# Designing a minibinder against acetyltransferase EpsM

The target is acetyltransferase EpsM from Bacteroidota.

Target sequence: MYLYGASGHAKVIIDILRDMGMPIMGAFDKNPAITEVGGIPVLGAEIEEKLKEPVIISIGDNAIRRRVAEKLDVAFGKAVHPTAIISPSATIAEGTVVMQGAIIQADATIGKHAIINTGASIDHDCKIGDYAHISPGAVLSGNVLVGEGTHIGAGAVVIPNLKIGKWCKIGAGAVVIRDLPDGVTAVGNPARIIKEHQTNI

Starting binder sequence: SAAEAALRKYAGMPQAVTDAMLQILRQAVDRGGGKESEIEEFDDLREDFLLFLLVAARRRGDEEVARFVERRLARKRRRAQ

Structure prediction before any mutation:
Amino acid sequence: MYLYGASGHAKVIIDILRDMGMPIMGAFDKNPAITEVGGIPVLGAEIEEKLKEPVIISIGDNAIRRRVAEKLDVAFGKAVHPTAIISPSATIAEGTVVMQGAIIQADATIGKHAIINTGASIDHDCKIGDYAHISPGAVLSGNVLVGEGTHIGAGAVVIPNLKIGKWCKIGAGAVVIRDLPDGVTAVGNPARIIKEHQTNI
Amino acid sequence: SAAEAALRKYAGMPQAVTDAMLQILRQAVDRGGGKESEIEEFDDLREDFLLFLLVAARRRGDEEVARFVERRLARKRRRAQ
């Protein structure tokens, strides 16, 4: 496994890969001051040779992670921490990272290059879009749709059968009790839209 | 019954979701229980989910939240007719 990105997010992914027994071949980062991350050497700024092992994009920002995924001509891996509880009927696409203690229930589908963070709970029949980030301790009830690139904040709760659009930002601790359109920031208990922003990604 | 069906439908739902919803309902009751704006805030909740929350509120002995949810159910049924 290679990492593209050597920030703090990469440190967590390194721990997951080590707990999986997955060899880590190196990392790449554009910041020349970064020569190592989590005991893994930074091999350079860019991938200049055809890699024989898959890549995980270890970049936390959803929009940047998407841009990198679209530029790289590589095989993408995935990382699922051994303590995660994953239903046999759930599906997890390439590039996705599932952190320690996450729970993914029956018939849930997780898109490409998503982040299912520490202790997040994704209930039955949820659909998580590509490049989405489900933050630590967030709880999605059954049959929730989360659009591409949306960030569900730490400890947020989403009630059953809701649709959250693409490129939304849901505040930490928010309780979402209604559908949300694309490109909004919603916060509070219950969550209310406080900002509409451009979804030009 | 409809309540029994709702309990079965939501039986596997994480307790954190139930707790969050009952807290929101409790806060709505405390702010003045039954104000039109607070009733409208819950208009999009499904009938079966409201039935589940009603049973949950009664099991916790929160009679004020239970009555608030009953008023929401009655409003929703009138609009469906």
């Amino acid at each position: 496994m290679y990492l593209y990105g050597a920030s703090g997010h990469a440190k967590v992914i390194i721990d997951i890969l080590r707990d999986m027994g997955m060899p880590i071949m190196g990392a790449f980062d554009k910041n020349p001051a970064i020569t190592e991350v989590g005991g893994i050497p930074v091999l350079g700024a860019e991938i200049e040779e055809k890699l024989k092992e898959p890549v995980i994009i270890s970049i936390g920002d959803n929009a940047i992670r998407r841009r990198v995924a679209e530029k790289l001509d590589v095989a993408f891996g995935k990382a699922v921490h051994p303590t995660a509880i994953i239903s046999p009927s759930a599906t997890i696409a390439e590039g996705t990272v599932v952190m320690q203690g996450a729970i993914i229930q029956a018939d849930a589908t997780i898109g490409k290059h998503a982040i299912i963070n520490t202790g997040a709970s994704i209930d039955h029949d949820c659909k998580i879009g590509d490049y989405a980030h489900i933050s630590p301790g967030a709880v999605l009830s059954g049959n929730v749709l989360v659009g591409e690139g949306t960030h569900i904040g730490a400890g947020a709760v989403v009630i059953p059968n809701l649709k959250i659009g693409k490129w939304c930002k849901i505040g930490a601790g928010a309780v979402v009790i209604r559908d949300l359109p694309d490109g909004v920031t919603a916060v509070g208990n219950p969550a209310r839209i406080i900002k509409e922003h451009q979804t030009n990604i | 019954s409809a309540a029994e069906a709702a309990l079965r439908k939501y039986a596997g739902m994480p307790q954190a979701v139930t707790d969050a919803m009952l807290q929101i309902l409790r806060q709505a009751v405390d702010r003045g229980g039954g104000k039109e704006s607070e009733i409208e805030e819950f208009d999009d909740l499904r009938e079966d989910f409201l039935l589940f929350l009603l049973v949950a509120a009664r099991r916790r002995g929160d009679e004020e939240v239970a009555r608030f949810v009953e008023r929401r159910l009655a409003r929703k049924r009138r609009r469906a007719q």

All structures and all gains or losses in binding are computed predictions, unconfirmed by measurement.

## Helix 2 and the surrounding interface

Problem: The starting binder is the first parent sequence. What do the replacements Ala16Leu and Met21Ile do in its helix 2?

Solution: Predicted affinity falls sharply. Binder Ala16 only grazes target Val139, while Met21 rests against target Ile159 and Ile177. The new design cannot be placed reliably, so contacts cannot show whether added bulk or branching is responsible.

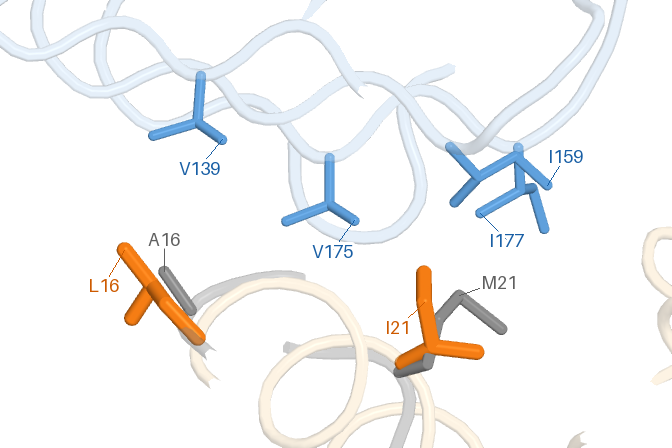
Met21Ile and Ala16Leu, old side chains gray and new ones orange, with target Val139, Ile159, Val175 and Ile177 in blue. Each close-up shows one of several predicted models, with close polar atoms joined by dashes; the description keeps to bonds found in a majority of the models.

Problem: How does the binder fare with Ile24Asn in helix 2 and Phe49Met in helix 4?

Solution: It comes out far behind in the prediction, with no dependable bound structure. Ile24 covers target Val175, Asn189 and Pro190, and Phe49 covers target Ile159 and Pro160. A polar amide and a flexible chain may suit these largely nonpolar patches poorly, though neither effect is isolated.

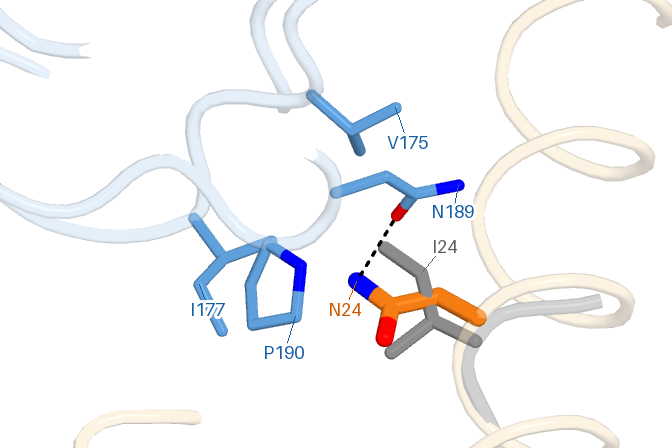
Ile24Asn with target Val175, Ile177, Asn189 and Pro190.

Problem: What follows from Ala20Ile in helix 2 and Arg46Tyr in a loop?

Solution: Predicted affinity is much lower. In the parent sequence, Ala20 meets target Val175 and Arg46 lies against target Asn161. The design's placement is too uncertain to explain the loss.

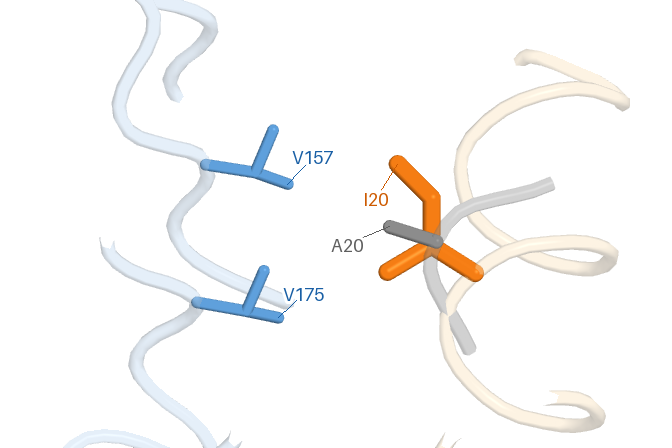
Ala20Ile beside target Val157 and Val175.

Problem: What happens with Gln27Gly in helix 2 and Glu40Ala in helix 3?

Solution: The pair is predicted to be harmless, but offers no gain and is not kept. Position 27 loses a faint touch on target Asn189, position 40 loses a backbone hydrogen bond with target Arg178, and binder Phe42 leaves target Ile177. These contacts appear dispensable here.

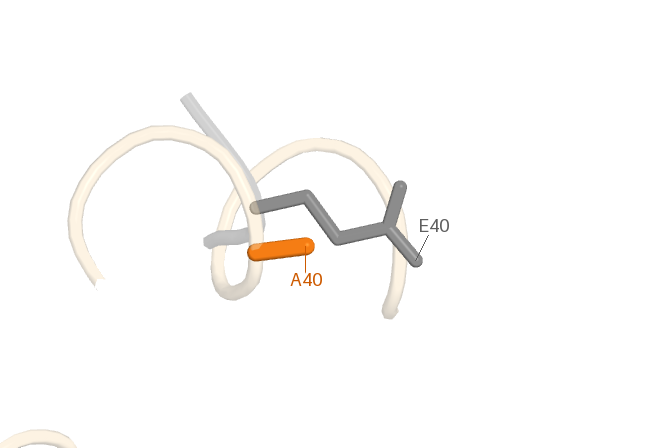
Glu40Ala, with no target residue close enough to draw.

Problem: How do the loop replacements Met13His and Leu45Tyr perform?

Solution: Together they are predicted to be very harmful. Met13 sits against target Pro160, and Leu45 brushes target Ile159 and Ile177. More polar rings may fit these hydrophobic surroundings badly, but no reliable complex emerges to check that.

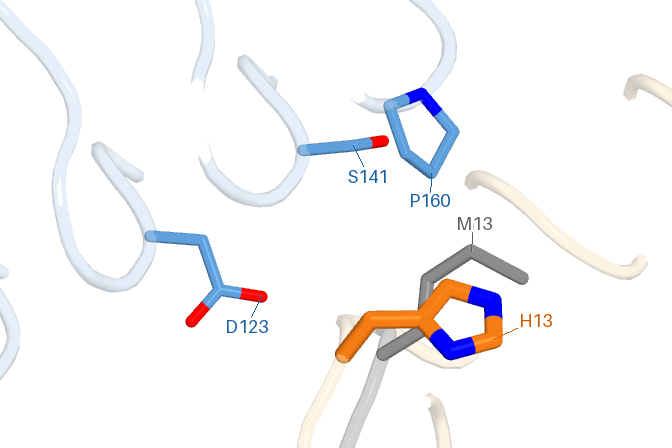
Met13His near target Asp123, Ser141 and Pro160.

Problem: What if Ala20Ile is paired with Glu41Asp in helix 3?

Solution: Predicted affinity falls steeply. Glu41 has a backbone hydrogen bond with target Arg178 and a salt bridge with target Arg192; the shorter aspartate makes neither. Ile20 reaches target Val157 as well as Val175, and binder Tyr10 gains a hydrogen bond to target Asn161, but binder Pro14 and Val17 leave target Val139 and Ile159, respectively. Lost reach, crowding or both could be responsible.

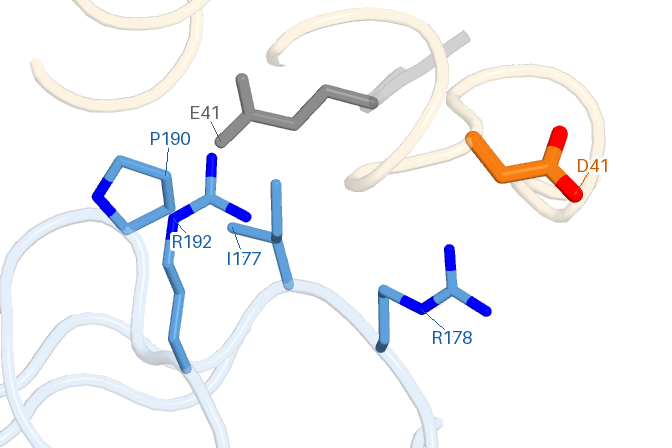
Glu41Asp with target Ile177, Arg178, Pro190 and Arg192.

Problem: What does Phe49Tyr do alone?

Solution: Predicted affinity is far lower, and the binder finds no trustworthy placement. The only addition is a hydroxyl, which suggests that the spot beside target Ile159 and Pro160 tolerates little extra length or polarity.

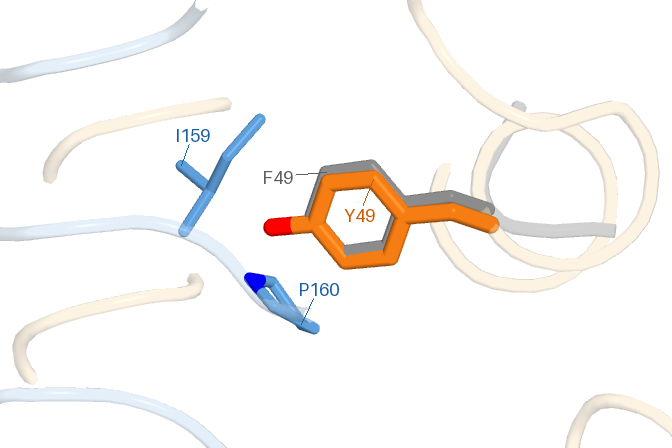
Phe49Tyr beside target Ile159 and Pro160.

Problem: How does Ile24Val fare together with Ser37Glu in helix 3?

Solution: This design comes out ahead in the prediction and becomes the parent sequence. The smaller Val24 still covers target Val175, Asn189 and Pro190, while position 37 has no lasting target contact before or after. Binder Ala20 now also meets target Val157, and binder Arg31 approaches the like-charged target Arg192. Helix 2 may sit closer, but neither replacement can be credited alone.

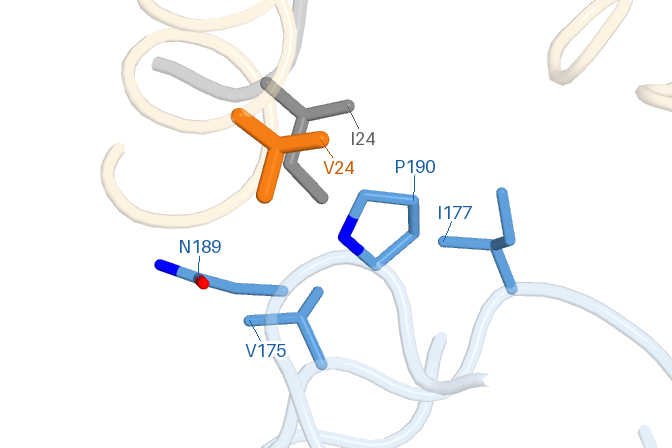
Ile24Val with target Val175, Ile177, Asn189 and Pro190.

Problem: What does Gln27Gly do by itself in this new parent sequence?

Solution: Predicted affinity is about the same, and Gln27 stays. Glycine removes the hydrogen bond that glutamine now makes to target Asn189, and binder Glu41 loses its backbone bond with target Arg178. Binder Arg31 also parts from target Arg192, perhaps compensating by easing repulsion.

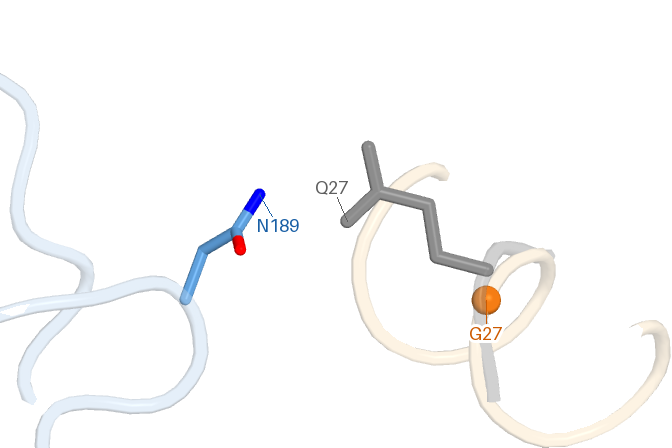
Gln27Gly beside target Asn189.

## Helices 4, 5 and 1

Problem: What is the effect of Phe49Ile in helix 4?

Solution: It is predicted to be strongly harmful. Isoleucine keeps contact with target Pro160 but loses target Ile159, while binder Tyr10 gains a hydrogen bond to target Asn161. Alongside the tyrosine and methionine designs, this suggests that the site favors a flat, wholly nonpolar ring.

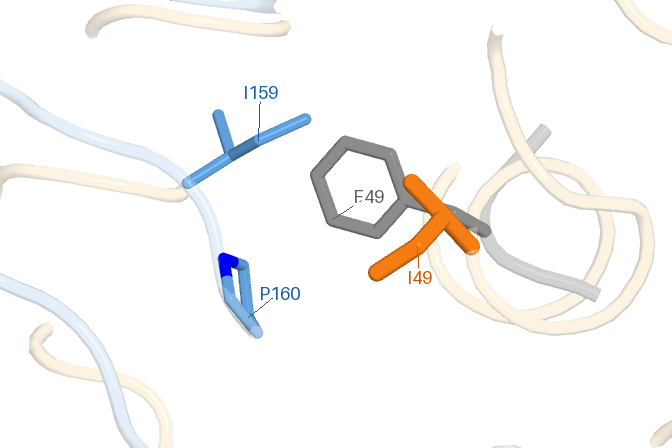
Phe49Ile with target Ile159 and Pro160.

Problem: What does Arg72Val do in helix 5?

Solution: Predicted affinity rises, and the replacement joins the parent sequence. Neither side chain holds a contact with the target, although binder Glu41 gains a salt bridge with target Arg178. The effect may be indirect, through folding or reduced positive charge; the contacts do not establish how.

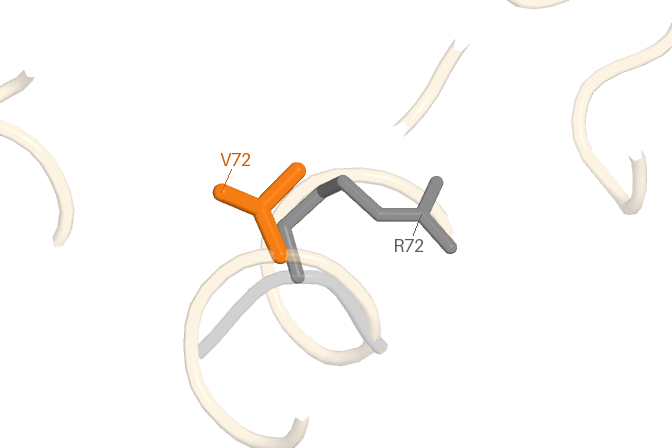
Arg72Val, with no target residue within drawing range.

Problem: How do Tyr10Asn in helix 1 and Ala20Met in helix 2 fare together?

Solution: The design lands far behind in the prediction. Asn10 gives up tyrosine's contact with target Pro160. Met20 retains alanine's contacts with target Val157 and Val175, but binder Asp44 loses its salt bridge with target Arg178. Either the missing ring or the added bulk could matter.

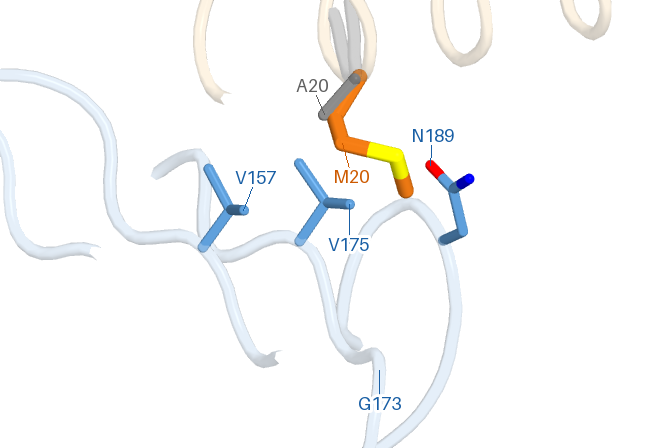
Ala20Met among target Val157, Gly173, Val175 and Asn189.

Problem: What comes of Leu7Val in helix 1?

Solution: Predicted affinity holds level, so Leu7 remains. Neither residue engages the target consistently, which may explain why a shorter side chain is tolerated.

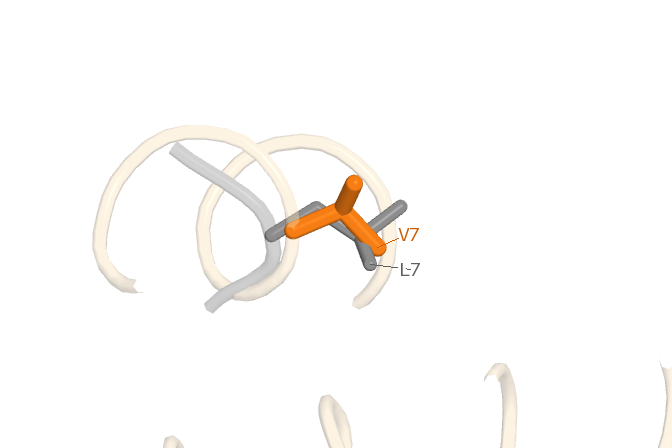
Leu7Val, with no target residue near enough to show.

Problem: How does Phe52Met in helix 4 compare?

Solution: It is predicted to be harmless, without earning a place in the parent sequence. Unlike binder Phe49, this ring has no persistent target partner, and neither does the methionine.

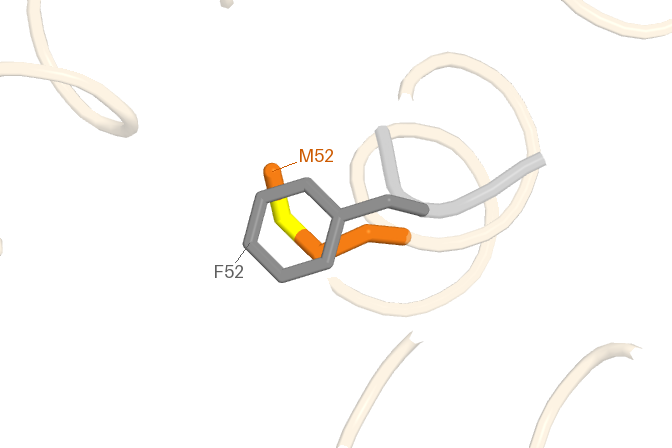
Phe52Met, with no target residue close enough to appear.

Problem: What about Ala2Glu, at the start of helix 1?

Solution: The prediction is essentially a tie, and Ala2 is retained. Neither alanine nor the charged glutamate settles against the target.

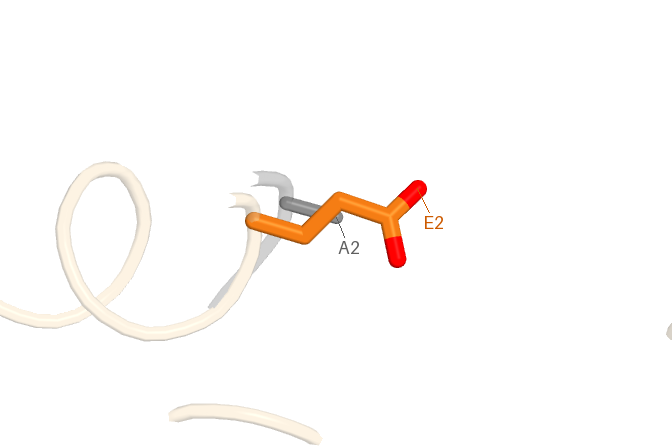
Ala2Glu, with no target residue in drawing distance.

## Around target Pro190 and Pro160

Problem: What do Glu41Ala and Phe42His do in helix 3?

Solution: Predicted affinity is lower. Ala41 keeps the backbone bond with target Arg178 but loses the salt bridges to target Arg178 and Arg192 and the contact with target Pro190. Phe42 lies on target Ile177, whereas histidine only skims it and target Arg178. Binder Met21 and Val24 leave target Ile159 and Asn189, respectively, though binder Gln27 hydrogen-bonds to the latter's backbone. Lost charge pairing and looser packing may both contribute.

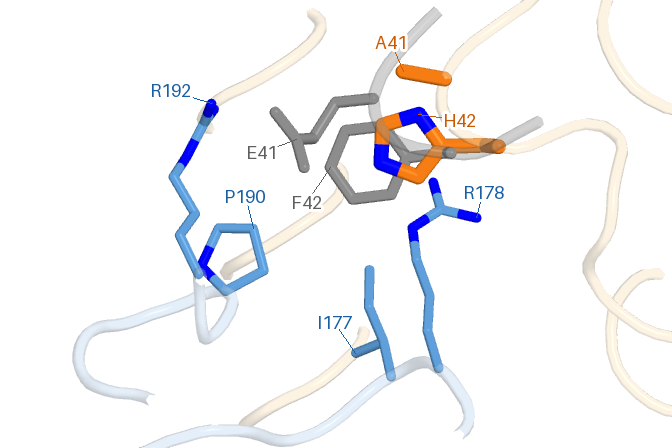
Glu41Ala and Phe42His with target Ile177, Arg178, Pro190 and Arg192.

Problem: What happens with Val24Ala in helix 2?

Solution: Predicted affinity falls. Alanine loses target Val175 and only grazes target Asn189 and Pro190. A new backbone hydrogen bond between binder Ala20 and target Asn189 does not compensate. A methyl group seems too small for a patch that valine and isoleucine both cover.

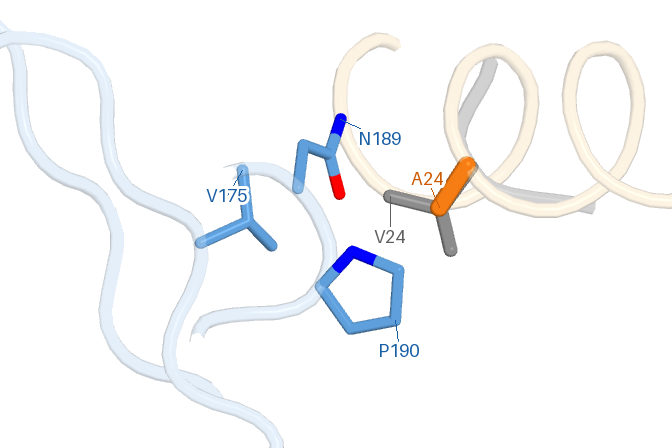
Val24Ala with target Val175, Asn189 and Pro190.

Problem: What does Tyr10Ala do in helix 1?

Solution: Predicted affinity is much lower. Tyrosine rests on target Pro160, while alanine keeps no stable target contact. Aromatic rings pack well against proline, and losing that pairing could explain both this design and the one containing Tyr10Asn.

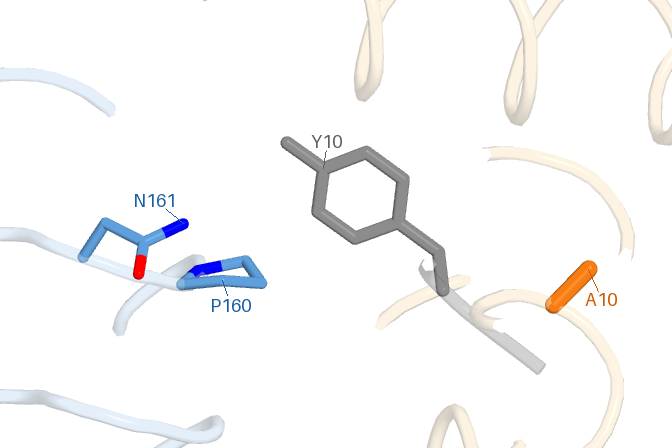
Tyr10Ala near target Pro160 and Asn161.

## The whole interface

The best design carries Ile24Val, Ser37Glu and Arg72Val. Its interface is modelled with confidence, and its predicted affinity is far higher than the starting binder's.

Final sequence: SAAEAALRKYAGMPQAVTDAMLQVLRQAVDRGGGKEEEIEEFDDLREDFLLFLLVAARRRGDEEVARFVERVLARKRRRAQ

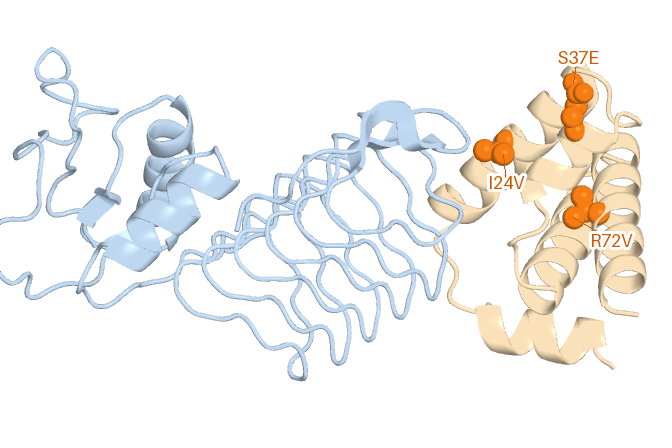
The final complex, target pale blue and binder pale orange, with Ile24Val, Ser37Glu and Arg72Val as orange spheres.

The predictions favor aromatic binder residues around target Pro160: Tyr10, and Phe49, which also spans target Ile159. They favor a medium-sized nonpolar residue such as Val24 against target Val175, Asn189 and Pro190. Binder Met13, Pro14, Val17, Ala20, Met21 and Phe42 complete the hydrophobic face, although none is tested alone. Acidic binder residues suit the target's arginines, with Glu41 reaching target Arg178 and Arg192, and Asp44 pairing with target Arg178.

The predictions argue against removing the ring at binder position 10 or 49, adding a hydroxyl at 49, or shrinking 24 to alanine. Less certainly, because the evidence comes from paired replacements, they disfavor bulk at 20, polarity at 24, and a shorter or uncharged side chain at 41.